Client: Which surface does this nanobody cover? The target is a bacterial putative pre-16S rRNA nuclease.

Target sequence: MNILGVDYGKNKIGLAWLQTSLDIILPFGLVIEKTREEQLRKLAKIIKEENIDKIVFGWPITLEDMTENKNTERIKKFAEDLYKLTNKEFEFVDERLTTAEARNMEGDASLDEKSAMLILKTFLDVK

Starting nanobody: QGQLVESGGGLVQPGGSLRLSCADAGDISNLVAMAWYRQAPGKERELVARIFSDGVINYADFVKGRFTISRDNAKSTLYLQMNSLKPEDTAMYYCARIDLSPSGRFLVYWGQGTRVTVSA

The predicted pose of the binder on its target:
Amino acid sequence: MNILGVDYGKNKIGLAWLQTSLDIILPFGLVIEKTREEQLRKLAKIIKEENIDKIVFGWPITLEDMTENKNTERIKKFAEDLYKLTNKEFEFVDERLTTAEARNMEGDASLDEKSAMLILKTFLDVK
Amino acid sequence: QGQLVESGGGLVQPGGSLRLSCADAGDISNLVAMAWYRQAPGKERELVARIFSDGVINYADFVKGRFTISRDNAKSTLYLQMNSLKPEDTAMYYCARIDLSPSGRFLVYWGQGTRVTVSA
Repeated sequence: MNILGVDYGKNKIGLAWLQTSLDIILPFGLVIEKTREEQLRKLAKIIKEENIDKIVFGWPITLEDMTENKNTERIKKFAEDLYKLTNKEFEFVDERLTTAEARNMEGDASLDEKSAMLILKTFLDVK
Repeated sequence: QGQLVESGGGLVQPGGSLRLSCADAGDISNLVAMAWYRQAPGKERELVARIFSDGVINYADFVKGRFTISRDNAKSTLYLQMNSLKPEDTAMYYCARIDLSPSGRFLVYWGQGTRVTVSA
């Protein structure tokens, strides 16, 4: 089963790939597009071409204020729009402080890719 | 959540019409979409039509304008109007509800199905 981890952001989207039969998580690149429509189209293309079965996003739940609800709704709507385009199921995992943990990770992958890898590790740890 | 209950299936001649209904008592706050799937003997279950909570609709290519999905929010009921029925439409038809839980889990609930048979 091929699972795509997605660290969603306004400017950059970090990607990681998980093969569940091998328990292998790899960095999988970035999507750097200026418009939401272009981001969706590029992700939909990747999902089709790489035979992705499921998508996992992170919830940005680091604060307890009104702006956190707005950011969460933006990511939820993006995931739902991607589902409309790809017919691939999705879910969310808690990404508390994944950026801080990603900075401590070894290897040459970008910070955004490392954050996506941690999203997939969290998905695996939640049985 | 509440059980999905399909009705409206039956035996119909080619070219005939049927209207499927799916009663859904579930809370709409988590609803992503509702859908009709079908499964013919010896085949895998396939999407027929899907309606999202924002009103966007997907149809499978084989529908070709013959079927119409709709949802009556006041009655909490999903419909599939099937016109110009063909023998290849013979299948068990399933209602599905797709939720995103508050914790972010993608959840699919299935009905028990209603049988549609199209034969001369």

Consultant: It covers a target helix bearing Lys76, Tyr83 and Lys84, a loop with Asn87 and Glu89, and strands carrying Trp59, Phe90 and Phe92. Numbering is sequential along each chain, without an antibody scheme. All structures and binding effects here are computed, and none has been checked by experiment.

Client: In the binder's CDR2, Phe52 rests against target Tyr83 and Lys84. Would Phe52Gln bind better or worse than the start, our first template?

Consultant: Far worse, by prediction, so the template stays. No reliable pose emerges, suggesting that polar glutamine cannot replace the ring's broad packing surface.

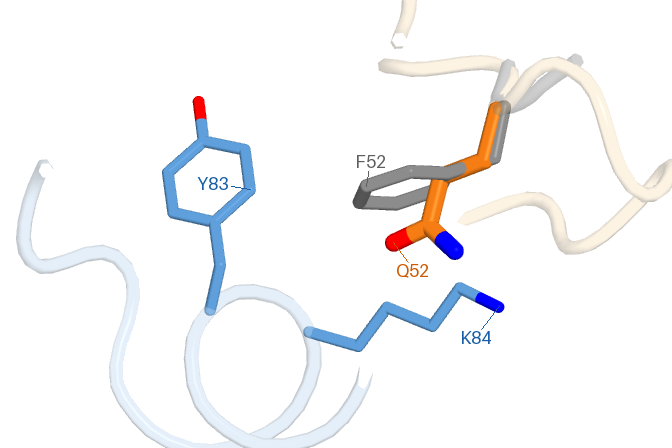
Phe52Gln is overlaid on the template's pose, with the old side chain gray, the new one orange, and target Tyr83 and Lys84 blue. Throughout, dashed lines are the polar contacts of just the one model drawn; a bond that most other predictions lack is treated as absent in the text.

Client: Binder Val32 contacts target Tyr83, Ile98 grazes it, and Gly104 shares a backbone hydrogen bond with target Phe92. Is Val32Leu+Ile98Glu+Gly104Arg stronger or weaker?

Consultant: It is predicted to be stronger and becomes the template. Leu32 reaches target Glu80, Tyr83 and Phe90, while Glu98 hydrogen-bonds to Tyr83. Arg104 keeps the backbone bond, lies against target Trp59 and Phe92, and forms a salt bridge with Asp94. Binder Ser103 loses its backbone bond to Trp59. Fuller contact around Tyr83 may help, but no edit is isolated.

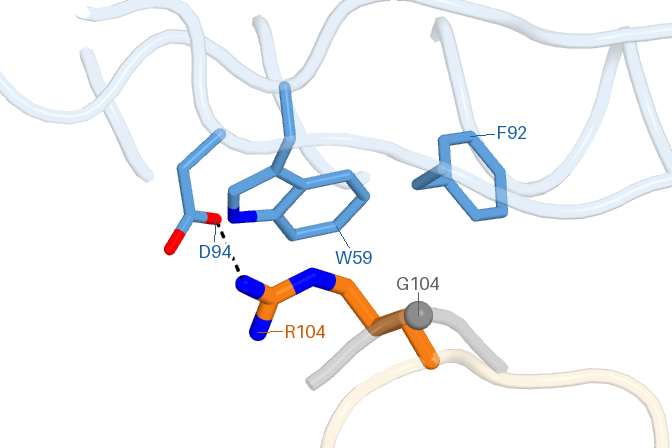
Gly104Arg is shown with target Trp59, Phe92 and Asp94.

Client: Alongside Phe52, binder Asp54 forms a salt bridge with target Lys84, and Phe106 meets target Tyr83, Glu89 and Phe90. True or false: Phe52Gln+Asp54Glu+Phe106Lys binds about as well as the template?

Consultant: False; predicted binding is far worse, with no dependable pose. Phe52Gln could suffice, given its earlier result, so the other edits cannot be judged.

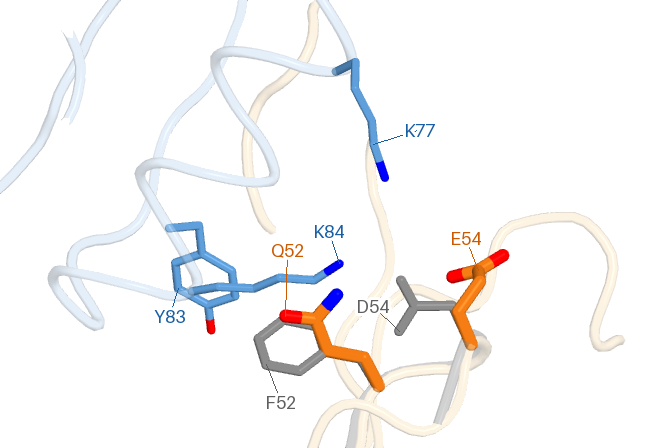
Asp54Glu and Phe52Gln are overlaid on the template's pose near target Lys77, Tyr83 and Lys84.

Client: Does Asp54Pro alone, replacing that partner of target Lys84, cost us anything?

Consultant: Yes, much of the predicted binding, and the model cannot place the variant with confidence. Proline removes the negative charge and may also distort CDR2.

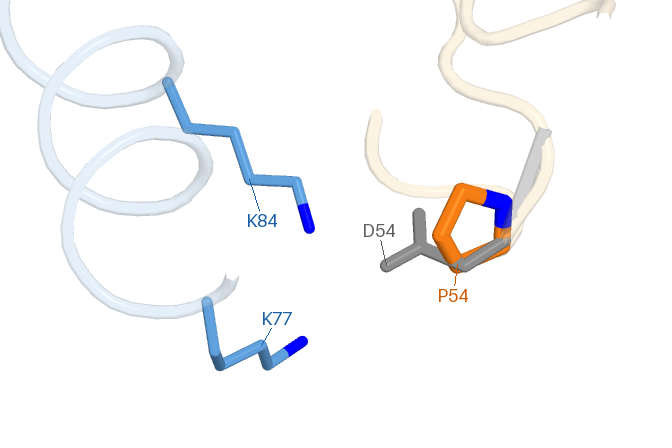
Asp54Pro is overlaid on the template's pose near target Lys77 and Lys84.

Client: Binder Asn58 only brushes target Lys84 and Asn87. Would Asn58Thr bind better or worse?

Consultant: Neither; the prediction is about the same, and the template keeps asparagine. Threonine still skims Lys84, so probably little changes at this edge of the interface.

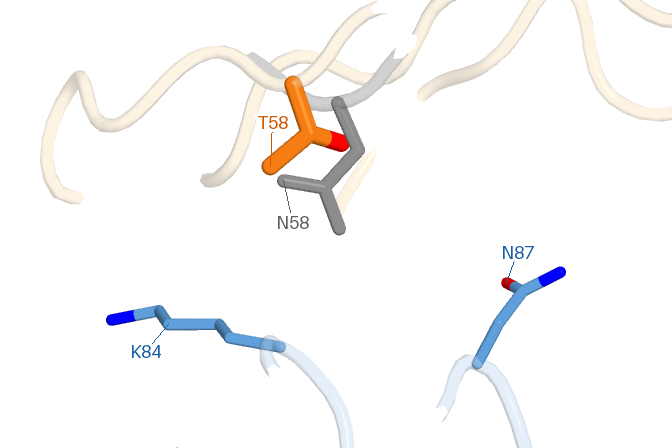
Asn58Thr is shown with target Lys84 and Asn87.

Client: Binder Arg104 touches target Trp59, Phe92 and Asp94. Is the reversal, Arg104Gly, stronger or weaker?

Consultant: Stronger in the model, making it the template. Glycine gives up the packing and salt bridge but retains the backbone bond to Phe92. Accommodating arginine may cost more than its contacts repay. This also credits the earlier gain to Val32Leu+Ile98Glu as a pair.

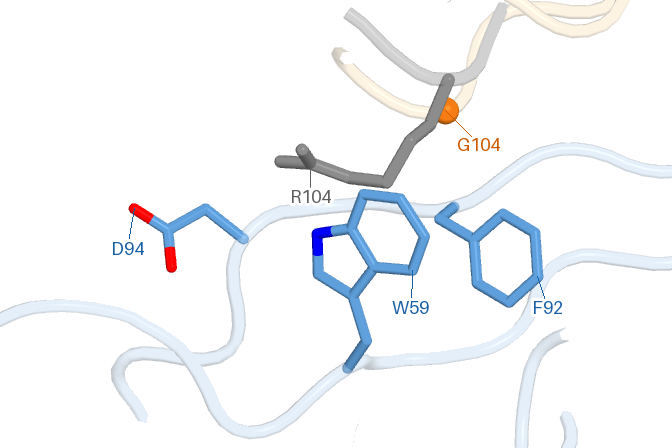
Arg104Gly is shown with target Trp59, Phe92 and Asp94.

Client: Binder Arg50 lies against target Tyr83 and hydrogen-bonds to it and Asn87. True or false: Arg50Leu and the template bind about equally?

Consultant: False; the variant is expected to bind far worse. It has no convincing pose, plausibly because leucine's shorter, nonpolar side chain cannot supply those hydrogen bonds.

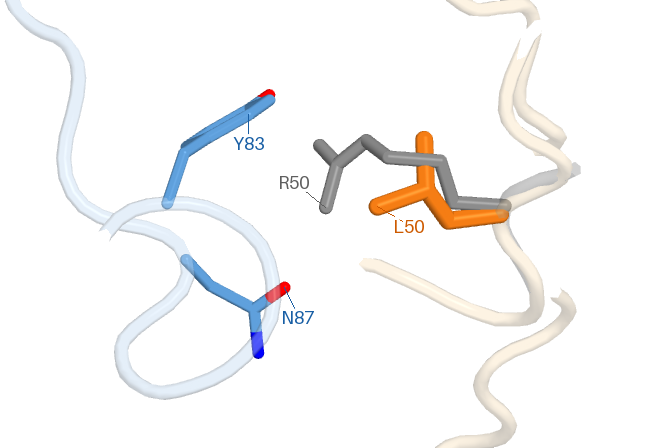
Arg50Leu is overlaid on the template's pose beside target Tyr83 and Asn87.

Client: Binder Leu32 sits against target Glu80, Tyr83 and Phe90. Binder Pro102 and Ser103 graze Trp59, the serine also Phe92. Does Leu32Gly+Pro102Leu+Ser103Gly cost anything?

Consultant: Yes, predicted binding falls sharply. Gly32 makes no lasting contact and binder Phe106 loses target Phe90, while positions 102 and 103 keep their light touches. A gap left by leucine is a likely cause, though the CDR3 edits may contribute.

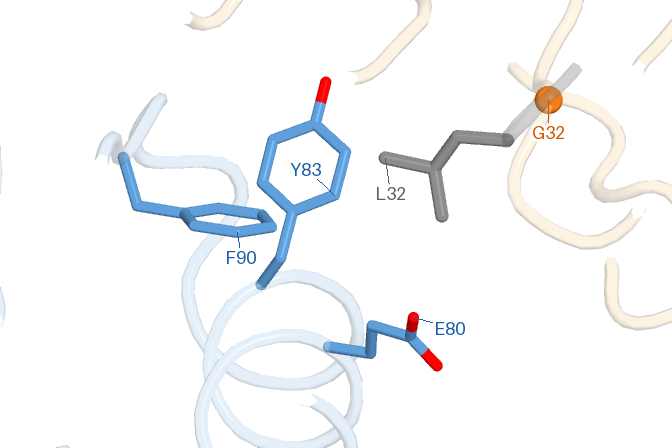
Leu32Gly is shown with target Glu80, Tyr83 and Phe90.

Client: Binder Val56 leans on target Lys84, while Met34 and Ile57 have no consistent target contact. Would Met34Ser+Val56Asp+Ile57Thr bind better or worse?

Consultant: Neither; computed binding is about the same, so the template stands. Asp56 keeps the packing and adds a salt bridge to Lys84. Shedding water from the charges, or the accompanying edits, might offset that attraction.

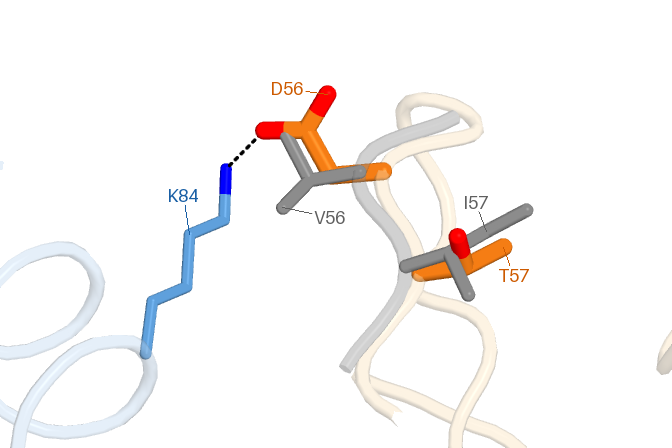
Val56Asp and Ile57Thr are shown with target Lys84.

Client: Binder Asp54 pairs with target Lys84, Pro102 brushes target Trp59, and Val108 brushes target Glu89. Is Asp54Tyr+Pro102Ile+Val108Lys stronger or weaker?

Consultant: Much weaker, by prediction, and without a trustworthy pose. Losing the Asp54 salt bridge would fit the proline result, but this variant cannot separate the edits.

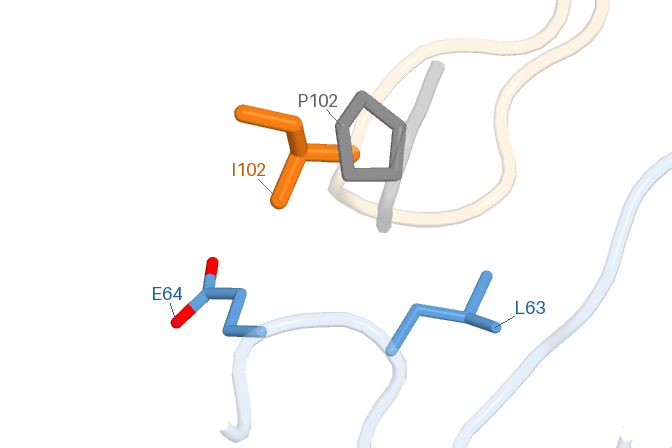
Pro102Ile is shown with target Leu63 and Glu64.

Client: Leu32Tyr+Pro102Ala+Arg105Gln changes the leucine against target Glu80, Tyr83 and Phe90, plus residues skimming target Trp59 and Glu91. True or false: it matches the template?

Consultant: False; modelled binding is far worse. Its placement is uncertain, so contacts offer no explanation. Tyrosine may be too bulky for leucine's space, although the other edits could matter.

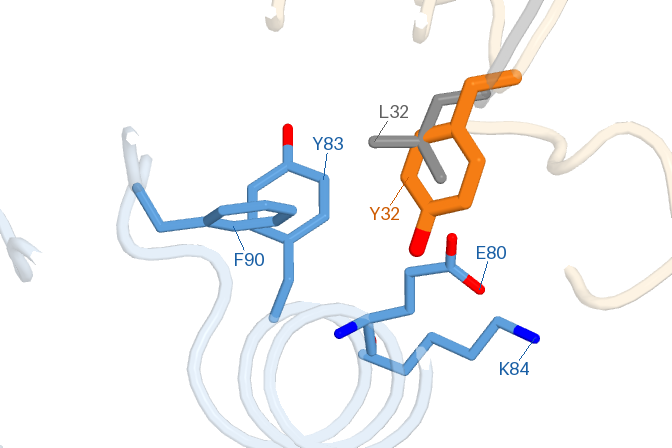
Leu32Tyr is shown with target Glu80, Tyr83, Lys84 and Phe90.

Client: Binder Leu100 nestles against target Lys76, Phe90 and Phe92. Ser103 grazes target Trp59 and Phe92, and Phe106 covers target Tyr83, Glu89 and Phe90. Does Leu100Lys+Ser103Trp+Phe106Tyr cost us binding?

Consultant: Yes, a large loss is predicted, with no reliable pose. Putting a charge against the target's phenylalanines seems unfavorable, but added bulk at the other positions may also interfere.

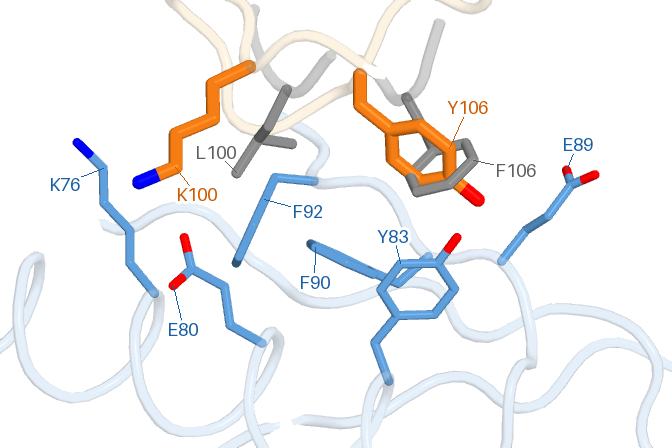
Phe106Tyr and Leu100Lys are shown with target Lys76, Glu80, Tyr83, Glu89, Phe90 and Phe92.

Client: Binder Ile28 has no stable target contact, Val56 rests on target Lys84, and Val108 just reaches target Glu89. Would Ile28Thr+Val56Asp+Val108Arg bind better or worse?

Consultant: Better, by prediction, and it becomes the template. Asp56 and Arg108 pack against Lys84 and Glu89 respectively, each forming a salt bridge, while Thr28 stays uninvolved. Since the earlier Val56Asp combination is neutral, Arg108 is a plausible contributor, but it is not isolated.

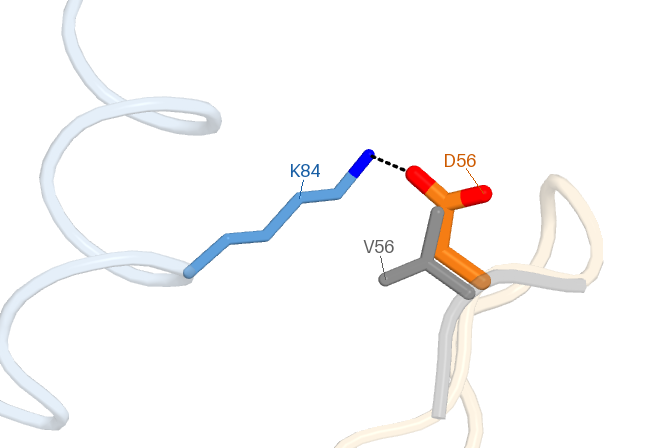
Val56Asp is shown with target Lys84.

Client: Binder Phe106 spans target Tyr83, Glu89 and Phe90. Is Phe106Leu stronger or weaker?

Consultant: Weaker in the model, so phenylalanine stays. Leucine retains Tyr83 and Glu89 but misses Phe90, suggesting that this spot needs the ring's reach as well as its hydrophobicity.

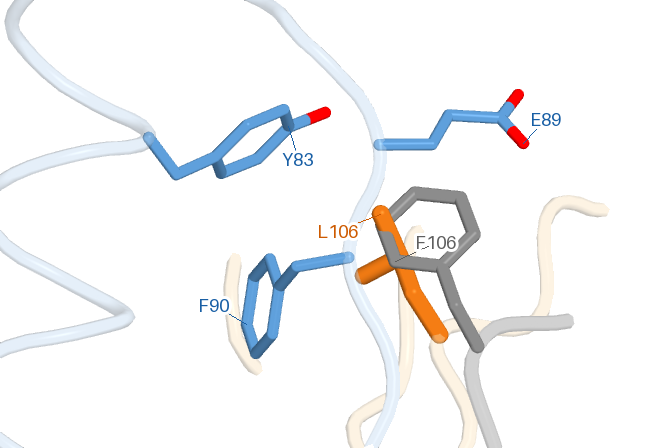
Phe106Leu is shown with target Tyr83, Glu89 and Phe90.

Client: Binder Pro102 now skims target Trp59 and Met66, Gly104 bonds to target Phe92's backbone, and Arg108 pairs with target Glu89. True or false: Pro102Leu+Gly104Met+Arg108Tyr binds like the template?

Consultant: False; predicted binding is far worse. Met104 contacts target Trp59, Lys76 and Phe92 but lacks the backbone bond. Tyr108 trades the salt bridge for a hydrogen bond, and Leu102 disengages. Binder Arg105 gains packing against target Glu91, yet Leu32 loses target Phe90, and Leu100 loses Lys76 and Phe92. Together the edits appear to unseat CDR3.

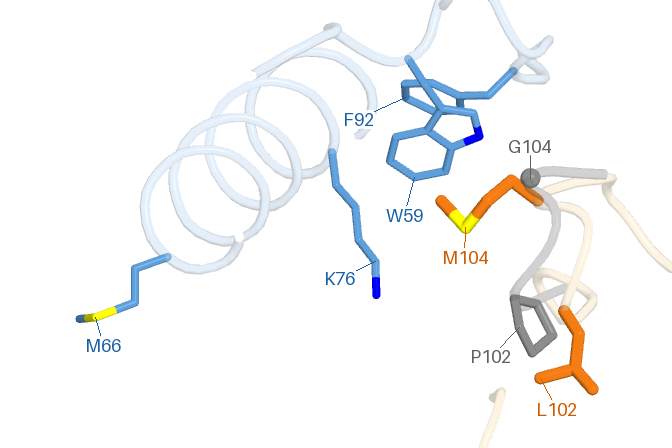
Gly104Met and Pro102Leu are shown with target Trp59, Met66, Lys76 and Phe92.

Client: Does Gly104Ser alone, at that backbone link to target Phe92, cost anything?

Consultant: Yes, the computed loss is large. Serine touches target Trp59 and Phe92, but the backbone bond disappears. Arginine keeps that bond and still trails glycine, so side chains here may crowd or strain the loop even when the bond survives.

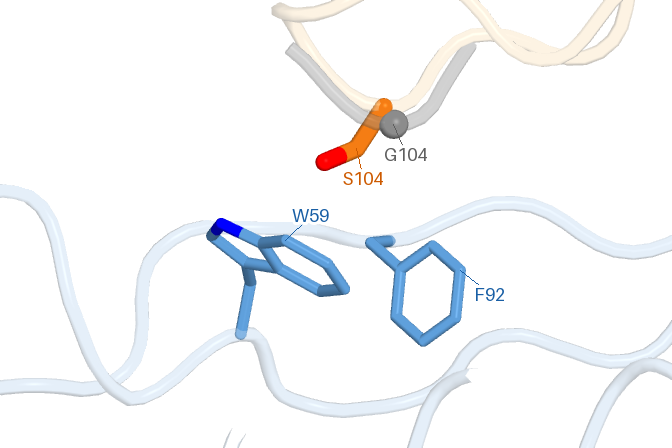
Gly104Ser is shown with target Trp59 and Phe92.

Client: Which design comes out best overall?

Consultant: The start plus Ile28Thr+Val32Leu+Val56Asp+Ile98Glu+Val108Arg. It is predicted to bind far better than the start, with moderate confidence in its interface.

Final nanobody: QGQLVESGGGLVQPGGSLRLSCADAGDTSNLLAMAWYRQAPGKERELVARIFSDGDINYADFVKGRFTISRDNAKSTLYLQMNSLKPEDTAMYYCAREDLSPSGRFLRYWGQGTRVTVSA

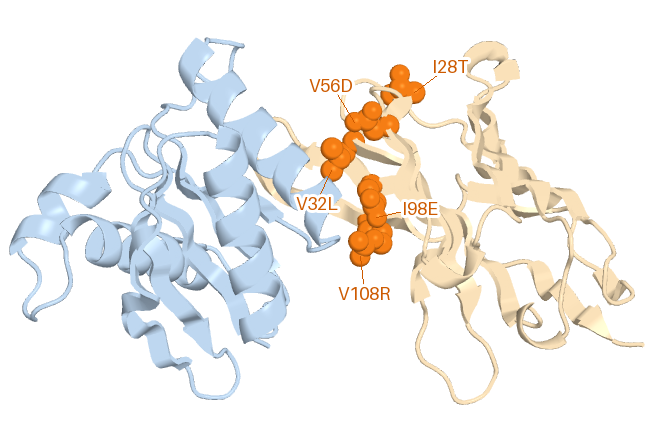
The final complex shows the target in pale blue, the binder in pale orange, and side chains differing from the start as orange spheres.

Client: What does this target want from a binder?

Consultant: The predictions favor well-fitted hydrophobic side chains over target Tyr83, Phe90 and Phe92, supplied by binder Leu32, Phe52, Leu100 and Phe106. Binder Arg50 and Glu98 add hydrogen bonds to Tyr83, while Gly104 pairs its backbone with Phe92.

Complementary charges surround that core: binder Asp54 and Asp56 face target Lys84, and Arg108 faces target Glu89. In the final model, binder Asn58 also hydrogen-bonds to Lys84's backbone.

The predictions argue against removing the rings at binder positions 52 and 106, putting leucine at 50 or proline at 54, or adding a side chain at 104. Combined edits suggest, less firmly, avoiding very small or bulky residues at 32 and a charge at 100. An extra salt bridge seems worth having only when the core packing and backbone fit are preserved.